# Tuning a helical minibinder against a YtkA-like domain

The starting design is a 73-residue minibinder that rests its first and third helices against a YtkA-like domain-containing protein from Gammaproteobacteria. All structures and binding effects here are model predictions, and none is an experimental finding.

Target sequence: MRRSSLLLPMLLLAPGCSGPEAPVHTLPEAQDCDAARDVCEVSGEGLRVRLHLGPGVKPMRPFPVRVEVADAEQVVIRFEMPGMDMGRNLYRLKPAGAGRWEGRAVLPVCLSGRSDWVAEAEILTRRGRYVARFPFRLQP

Starting design: GEEELVEIFAEAVELFIYLYEDASPDALAKAKLVLEIAERIVEENPEYSKALKPRLEFLKMLVEEIEEKVRRQ

Predicted structure:
Amino acid sequence: MRRSSLLLPMLLLAPGCSGPEAPVHTLPEAQDCDAARDVCEVSGEGLRVRLHLGPGVKPMRPFPVRVEVADAEQVVIRFEMPGMDMGRNLYRLKPAGAGRWEGRAVLPVCLSGRSDWVAEAEILTRRGRYVARFPFRLQP
Amino acid sequence: GEEELVEIFAEAVELFIYLYEDASPDALAKAKLVLEIAERIVEENPEYSKALKPRLEFLKMLVEEIEEKVRRQ
Repeated sequence: MRRSSLLLPMLLLAPGCSGPEAPVHTLPEAQDCDAARDVCEVSGEGLRVRLHLGPGVKPMRPFPVRVEVADAEQVVIRFEMPGMDMGRNLYRLKPAGAGRWEGRAVLPVCLSGRSDWVAEAEILTRRGRYVARFPFRLQP
Repeated sequence: GEEELVEIFAEAVELFIYLYEDASPDALAKAKLVLEIAERIVEENPEYSKALKPRLEFLKMLVEEIEEKVRRQ
């Protein structure tokens, strides 16, 4: 509801970008956990983020994506291969209740033969924007 | 520019996930239509071929996956 928006003409679309960009808080990366095989967890800054990919994590086949995190307003997951441009593999997840966020993704095959990927969950909360990174292997 | 076109291809990938799950003859027909549009975009923007052709190949492979799923049903 934009109750006070009736006065927006006075704002004249005032430059809302006058301040610096809010910082993105990077949480510690998940260690010793392959998110395509296990539920992996990253914790920090008062957040606990869990990620599960699958079942059926293979190139060229859609697979489920589930993120669990409390008090999030938006969850976006981006998939990347370190040091490579694999395209824009960004997916907005939908709330599924009780802090669960769900969606489906599909990823390309890597012609170099590498299978090391990182899932990067970007979490928007009232306190700011947070990034949690989860390594995994995408195998045929 | 290039980034806007790349984003259009990314949106097509998300649509193809939905069409893959639908797996109907109509879904396949829609996927093929979207692929034809993507092919024209690459043809009309040769200056961006390096960025767009790999993404077009990804879409082609996804149509093949959808077609195989439809055929199995």

The binder's I17, on helix 1, and F58 and L62, on helix 3, cover a largely nonpolar target patch that includes M60, P62, V106 and P108. Around it lie salt bridges, from binder E3 to target R88, E21 to target R104, R55 to target D85 and E65 to target R61. Each round makes substitutions in the best design so far.

## Round 1: E21->Q + R55->F + M61->I

These substitutions are predicted to diminish binding sharply, and no reliable pose emerges. Neutral Q21 and F55 cannot form the salt bridges to target R104 and D85, while I61 puts a shorter, branched side chain where methionine touched target M60 and V109. The lost charges are a plausible cause.

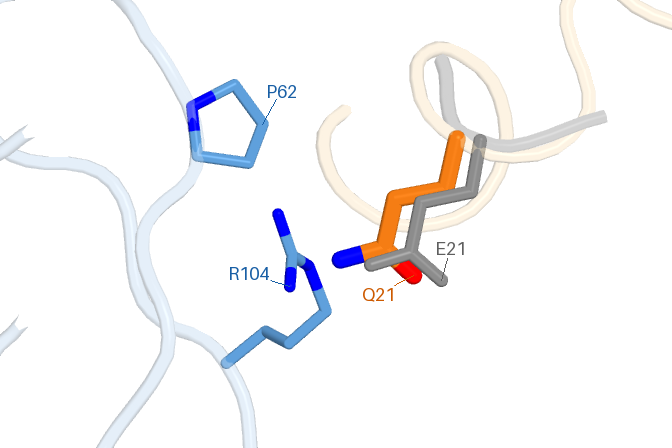
E21->Q near target P62 and R104, with the old side chain gray, the new one orange and target residues blue. The close-ups each come from a single predicted structure, whose polar contacts are dashed; the description keeps to bonds found in a majority of the models.

## Round 2: E7->R + Y20->D + R55->E

The variant scores far below the starting design and has no dependable placement. In the original pose, E55 would face target D85 and R7 would approach target R88, both pairings of like charges. D20 also removes the ring that lay against target P62.

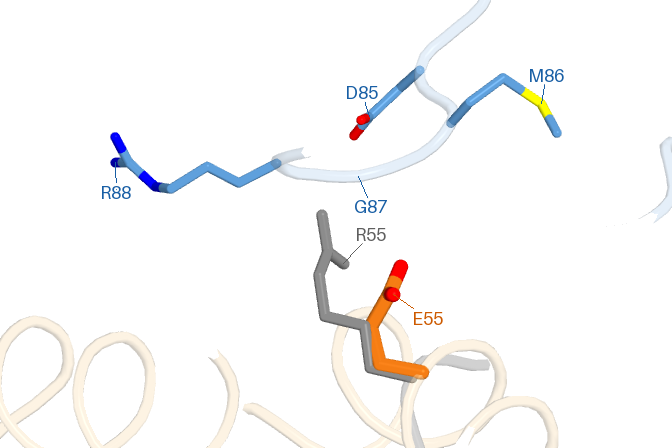
R55->E near target D85, G87 and R88.

## Round 3: V13->H + L62->N + E65->Q

Predicted affinity falls steeply, leaving the pose uncertain. V13 grazed target Y91 and V106, and L62 leaned on target M60 and V106, so histidine and asparagine bring polar groups to an oily surface that probably suits them poorly. Q65 lacks the charge that paired with target R61.

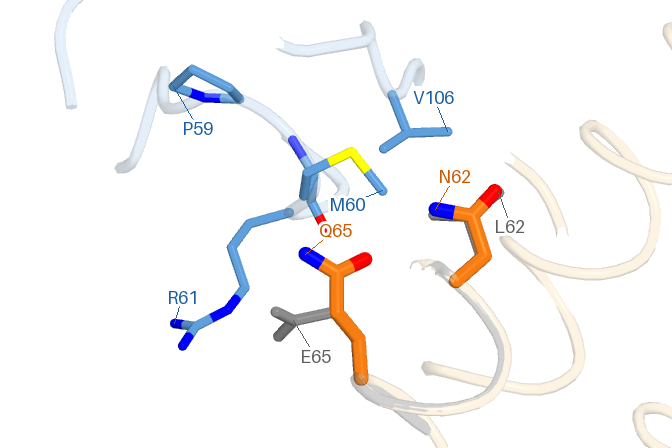
E65->Q and L62->N near target M60, R61 and V106.

## Round 4: I17->R + M61->L + L62->F

This is expected to be a much weaker binder, with no trustworthy complex. I17 nestled among target P62, Y91, R104, A105 and V106, where an arginine would likely be partly buried beside another positive charge. L61 and F62 stay hydrophobic but reshape the surface that met target M60.

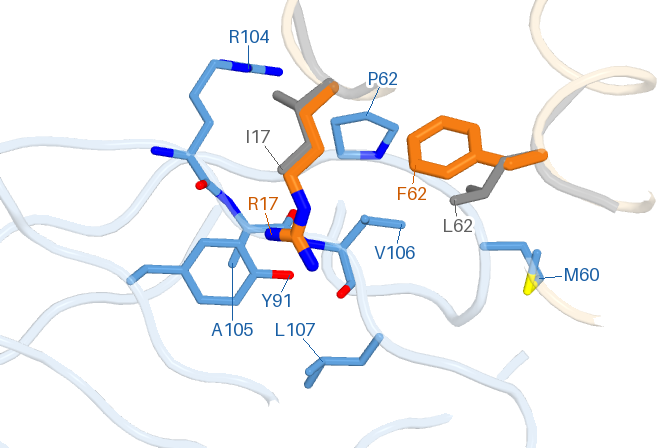
I17->R and L62->F near target M60, P62, R104 and V106.

## Round 5: A10->E + R55->M + F58->T

The result is a far poorer predicted binder, without a settled pose. F58 spread across target M60, V106, L107 and P108, an area a small threonine could hardly cover. M55 gives up the bridge to target D85. E10 might complement nearby target R88, but any benefit is hidden.

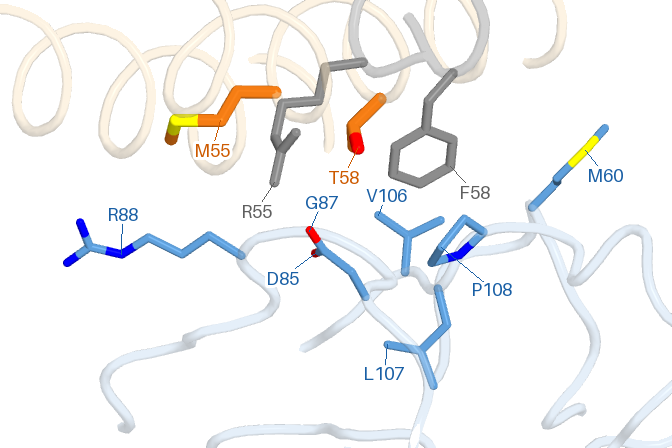
F58->T and R55->M near target M60, D85, V106 and P108.

## Round 6: E3->D + E7->D + Y20->Q

This combination scores below the starting design. The salt bridge to target R88 changes hands: the shortened D3 only brushes it, and D7 takes over. Q20 still touches target P62, but aromatic rings stack well on proline, so losing the tyrosine may account for some of the cost.

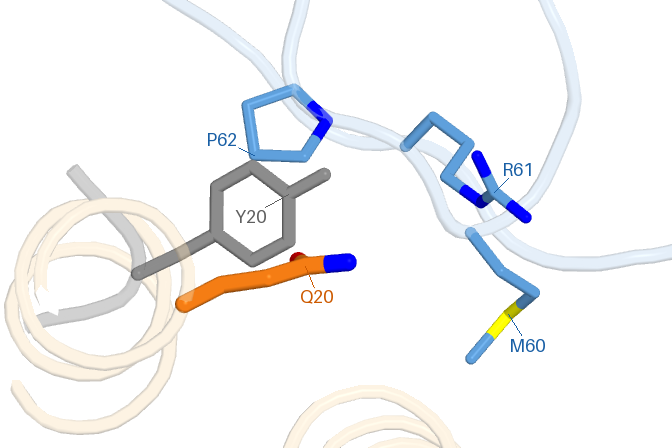
Y20->Q near target M60, R61 and P62.

## Round 7: V6->Q + V13->Y + L62->Y

Here predicted affinity falls a long way. Y62 keeps leucine's contact with target V106 but loses target M60. Y13 leaves target Y91 and V106 and, like the formerly unengaged position 6, merely skims target R88. The bulky rings seem to fit less well than the compact side chains they replace.

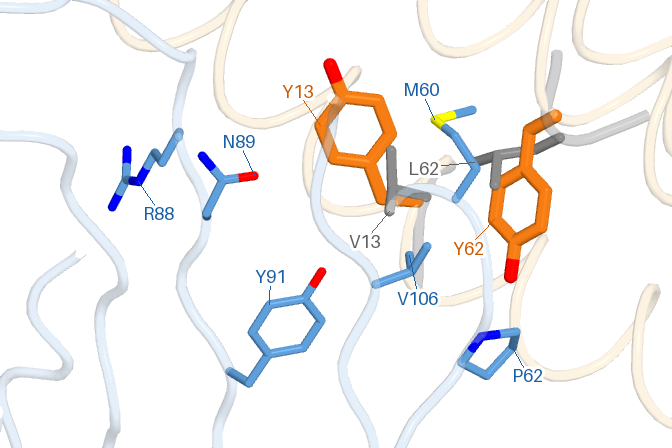
L62->Y and V13->Y near target M60, R88, Y91 and V106.

## Round 8: E3->K + I17->Y + F58->R

The variant is expected to bind far more weakly and cannot be placed with confidence. K3 reverses the charge that paired with target R88. Y17 may crowd isoleucine's niche near target P62 and V106, and R58 would bring a charge onto the nonpolar patch.

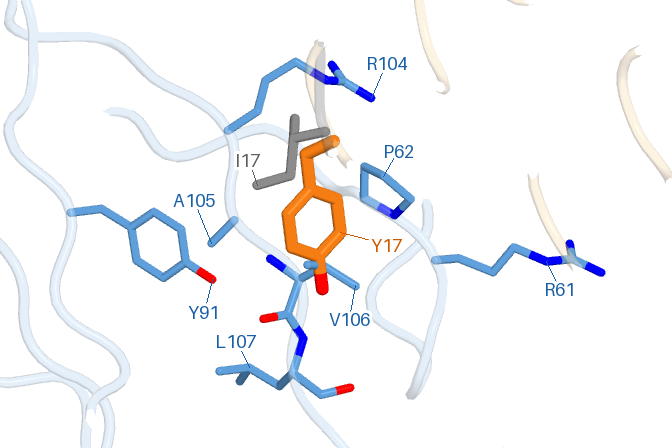
I17->Y near target P62, Y91, R104 and V106.

## Round 9: I17->N + R55->N + F58->Y

Together these are predicted to diminish binding greatly, and the pose is unresolved. N17 makes a central hydrophobic contact polar, and N55 cannot form a salt bridge with target D85. Y58 adds only a hydroxyl, but with such companions its own effect is unreadable.

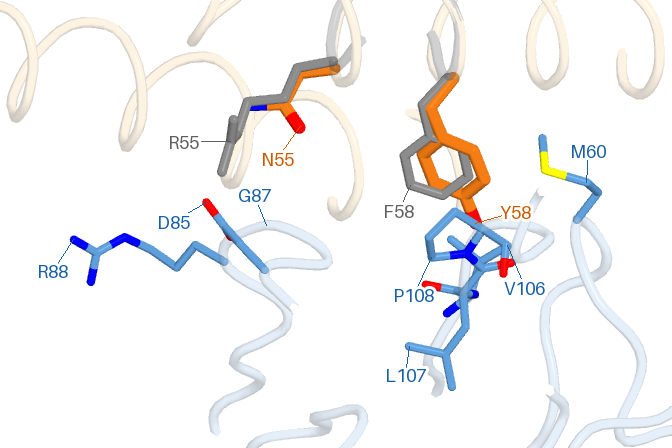
F58->Y and R55->N near target D85, V106 and P108.

## Round 10: V13->L + E21->D + F58->M

The design scores far below the start, with no reliable arrangement on the target. All three substitutions are chemically mild, so shape may be the issue. M58 lacks the flat ring that covered target V106 and P108, L13 adds bulk near target Y91, and D21 shortens the acid facing target R104.

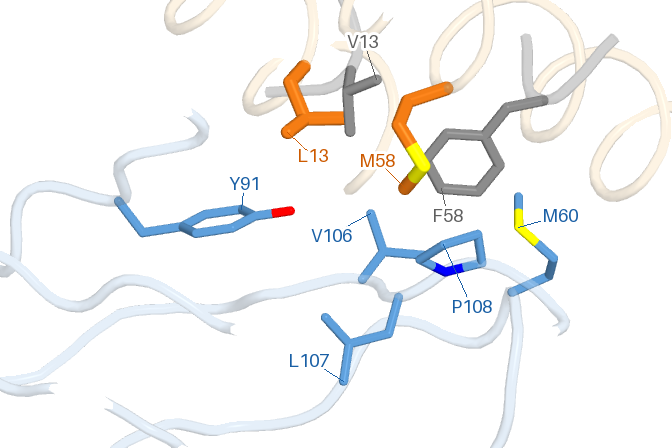
F58->M and V13->L near target M60, Y91, V106 and P108.

## Round 11: V6->I + A10->Q + E21->D

These substitutions are predicted to boost binding, and all three are carried forward. The larger I6 reaches target R88, where valine made no steady contact. A10 simply rested against that arginine, whereas Q10 hydrogen-bonds to the backbone of target L90, a good use of an amide at a strand's edge.

D21 keeps the bridge to target R104, which suggests it was not the main problem in round 10. The new contacts plausibly explain the gain, though no single substitution can claim it.

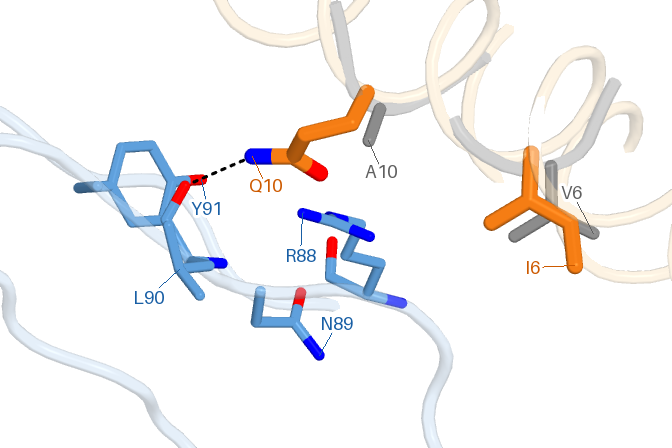
A10->Q and V6->I near target R88, N89, L90 and Y91.

## Round 12: Q10->D + Y20->L + F58->K

This is a much poorer predicted binder than the round 11 design, and its pose is undetermined. D10 lacks the amide that can donate a hydrogen bond to the backbone of target L90. L20 drops the ring beside target R61 and P62, and K58 would set a charge among nonpolar residues.

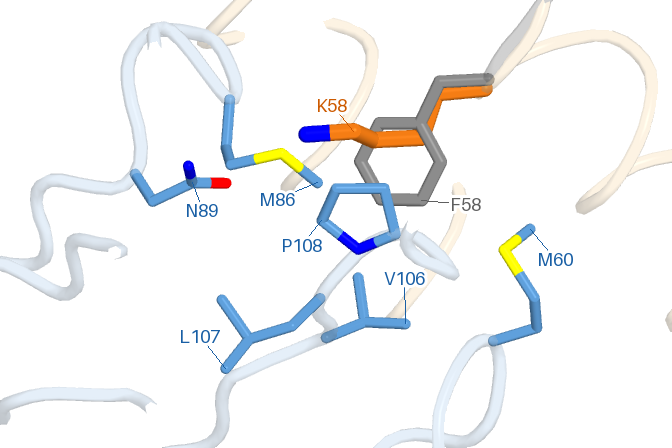
F58->K near target M60, V106, L107 and P108.

## Round 13: Q10->T + R55->N + F58->V

Predicted affinity falls heavily, with no convincing complex. Every side chain shrinks. T10 is probably too short to reach target L90, N55 replaces an arginine that lies against target G87 in this design, and V58 offers much less surface to the patch around target V106.

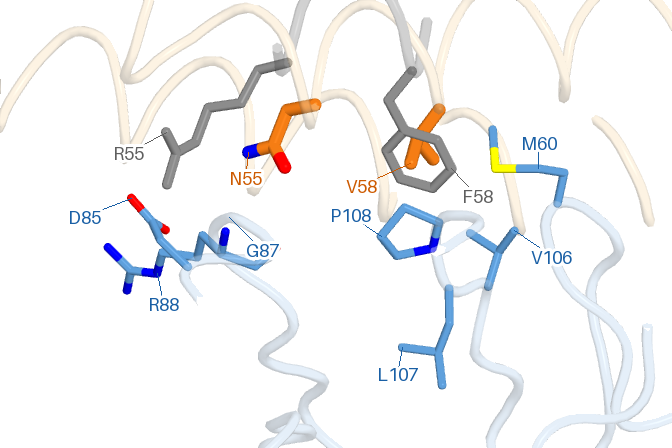
F58->V and R55->N near target G87, V106 and P108.

## Round 14: E7->D + F58->I + E65->S

The variant scores far below the best design so far. Of phenylalanine's partners, I58 retains only target V106. D7 loses the bridge that E7 now makes to target R88, and S65 lets go of target M60 and R61. Binder L62 also moves from target M60 to P62, suggesting that the whole binder has shifted.

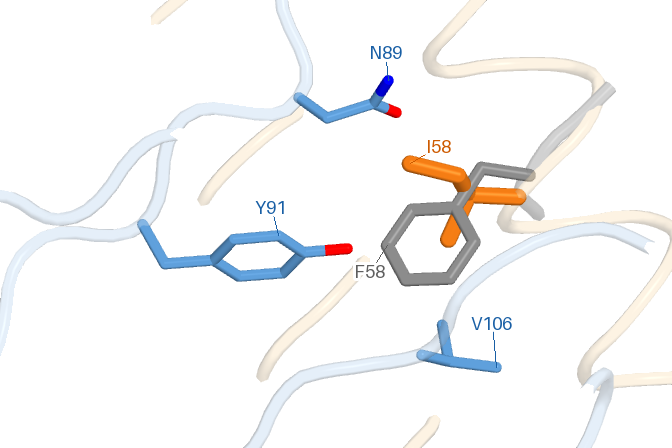
F58->I with target N89, Y91 and V106.

## Round 15: Y18->P + S24->D + E36->R

This is expected to be a stronger binder, and it becomes the best design so far. The positions lie in helix 1, a loop and helix 2, and none touches the target steadily before or after. Elsewhere, binder Q10 gains a hydrogen bond to the backbone of target N89, while binder E3 loses its bridge to target R88.

Proline tends to bend or break a helix, so a small change in the binder's shape is conceivable, but the contacts do not clearly explain the gain.

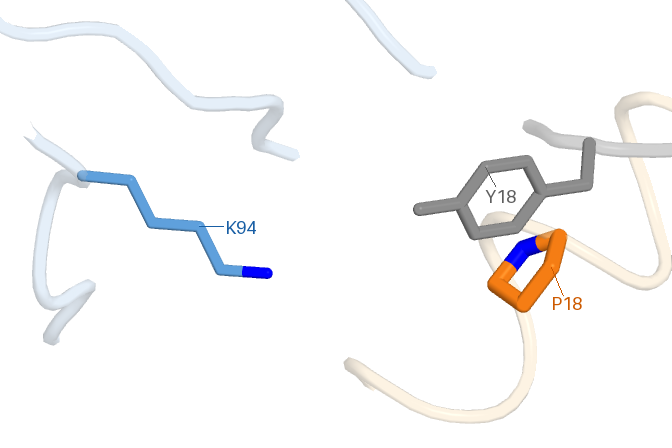
Y18->P with target K94.

## Round 16: K32->R + K60->R + M61->R

Predicted affinity is essentially unchanged, so the round 15 design stays. Binder positions 32 and 60 keep their positive charge and remain off the interface. The arginine at binder position 61 loses target V109 but still touches target M60, perhaps through its long aliphatic stem. Binder E3 regains its bridge to target R88.

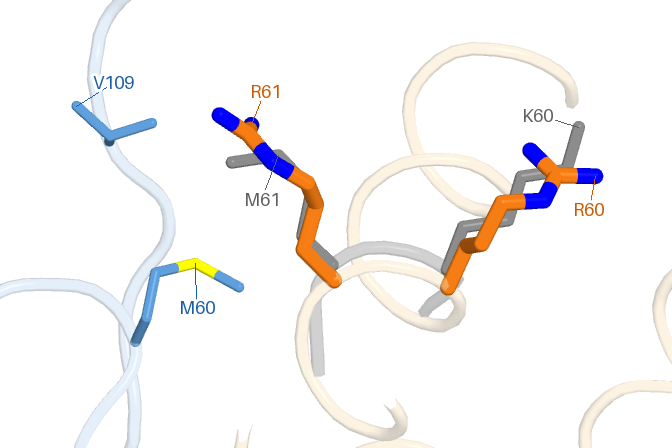
Binder M61->R and K60->R near target M60 and V109.

## Round 17: E7->Q + F58->I + M61->Y

These substitutions are predicted to diminish binding severely. Q7 loses the bridge to target R88, and Y61 keeps target M60 but not V109. I58 touches the same residues as phenylalanine did, though perhaps less snugly. Helix 1 appears to slip too: binder Q10 gives up target R88 and its hydrogen bond to target N89, meeting target Y91 instead.

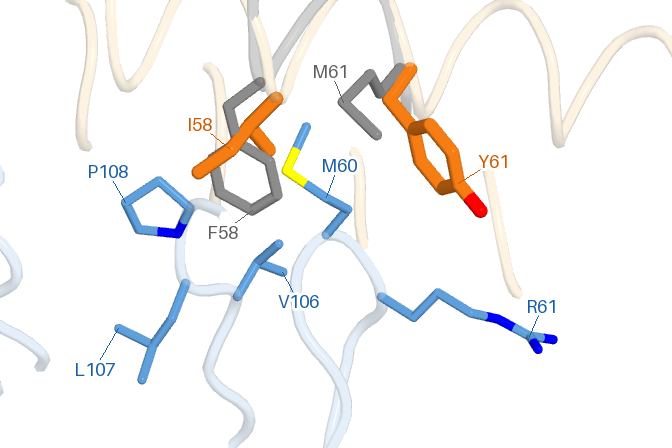
F58->I and M61->Y near target M60, V106 and P108.

## Round 18: E14->F + I17->D + R55->I

The result is a far poorer predicted binder with no dependable pose. F14 might stack on target Y91, which E14 touched. However, D17 would bury an acid near target P62 and V106, and I55 forfeits the bridge to target D85, both likely costs.

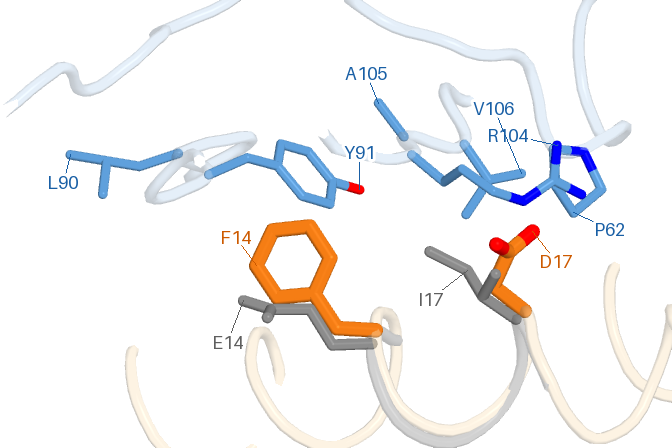
E14->F and I17->D near target P62, Y91 and V106.

## The best design

The round 15 design is the best overall. It carries V6->I + A10->Q + E21->D and Y18->P + S24->D + E36->R, has a confidently modelled interface, and is expected to be a much stronger binder than the start.

Final sequence: GEEELIEIFQEAVELFIPLYDDADPDALAKAKLVLRIAERIVEENPEYSKALKPRLEFLKMLVEEIEEKVRRQ

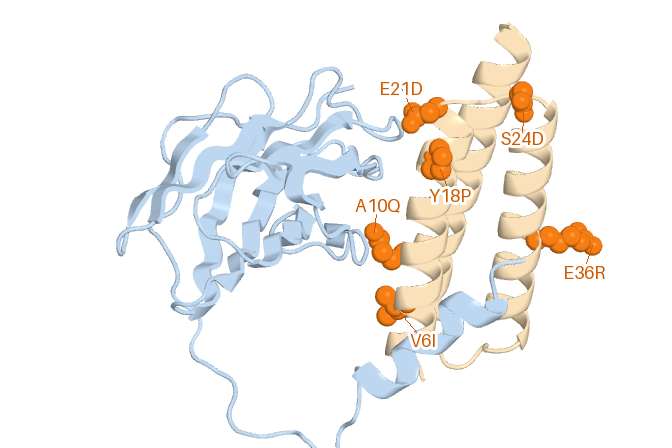
The final complex, with the target pale blue, the binder pale orange and side chains that differ from the start as orange spheres.

## What this target wants

The substitutions always come in groups, so the lessons for single positions are inferences. The predictions favor a hydrophobic center, with binder I17 against target P62 and V106, F58 across target M60, V106, L107 and P108, and L62 on target M60. Every variant that replaces one of these scores far lower, even when the replacement is also nonpolar. Small V13 and aromatic Y20 also look worth keeping, while binder position 61 appears to tolerate either methionine or arginine.

At the rim, the predictions favor complementary charges: acids at binder positions 7, 21 and 65 for target R88, R104 and R61, and R55 for target D85. The bridge from binder E3 seems dispensable. Both gains come with new hydrogen bonds from binder Q10 to the target backbone, at L90 and then N89, and binder I6 adds nonpolar contact with target R88 nearby.

The changes to avoid, by these predictions, are polar groups or altered shapes in the hydrophobic center, removal or reversal of the charge at binder position 55, and replacement of Q10 by a shorter side chain.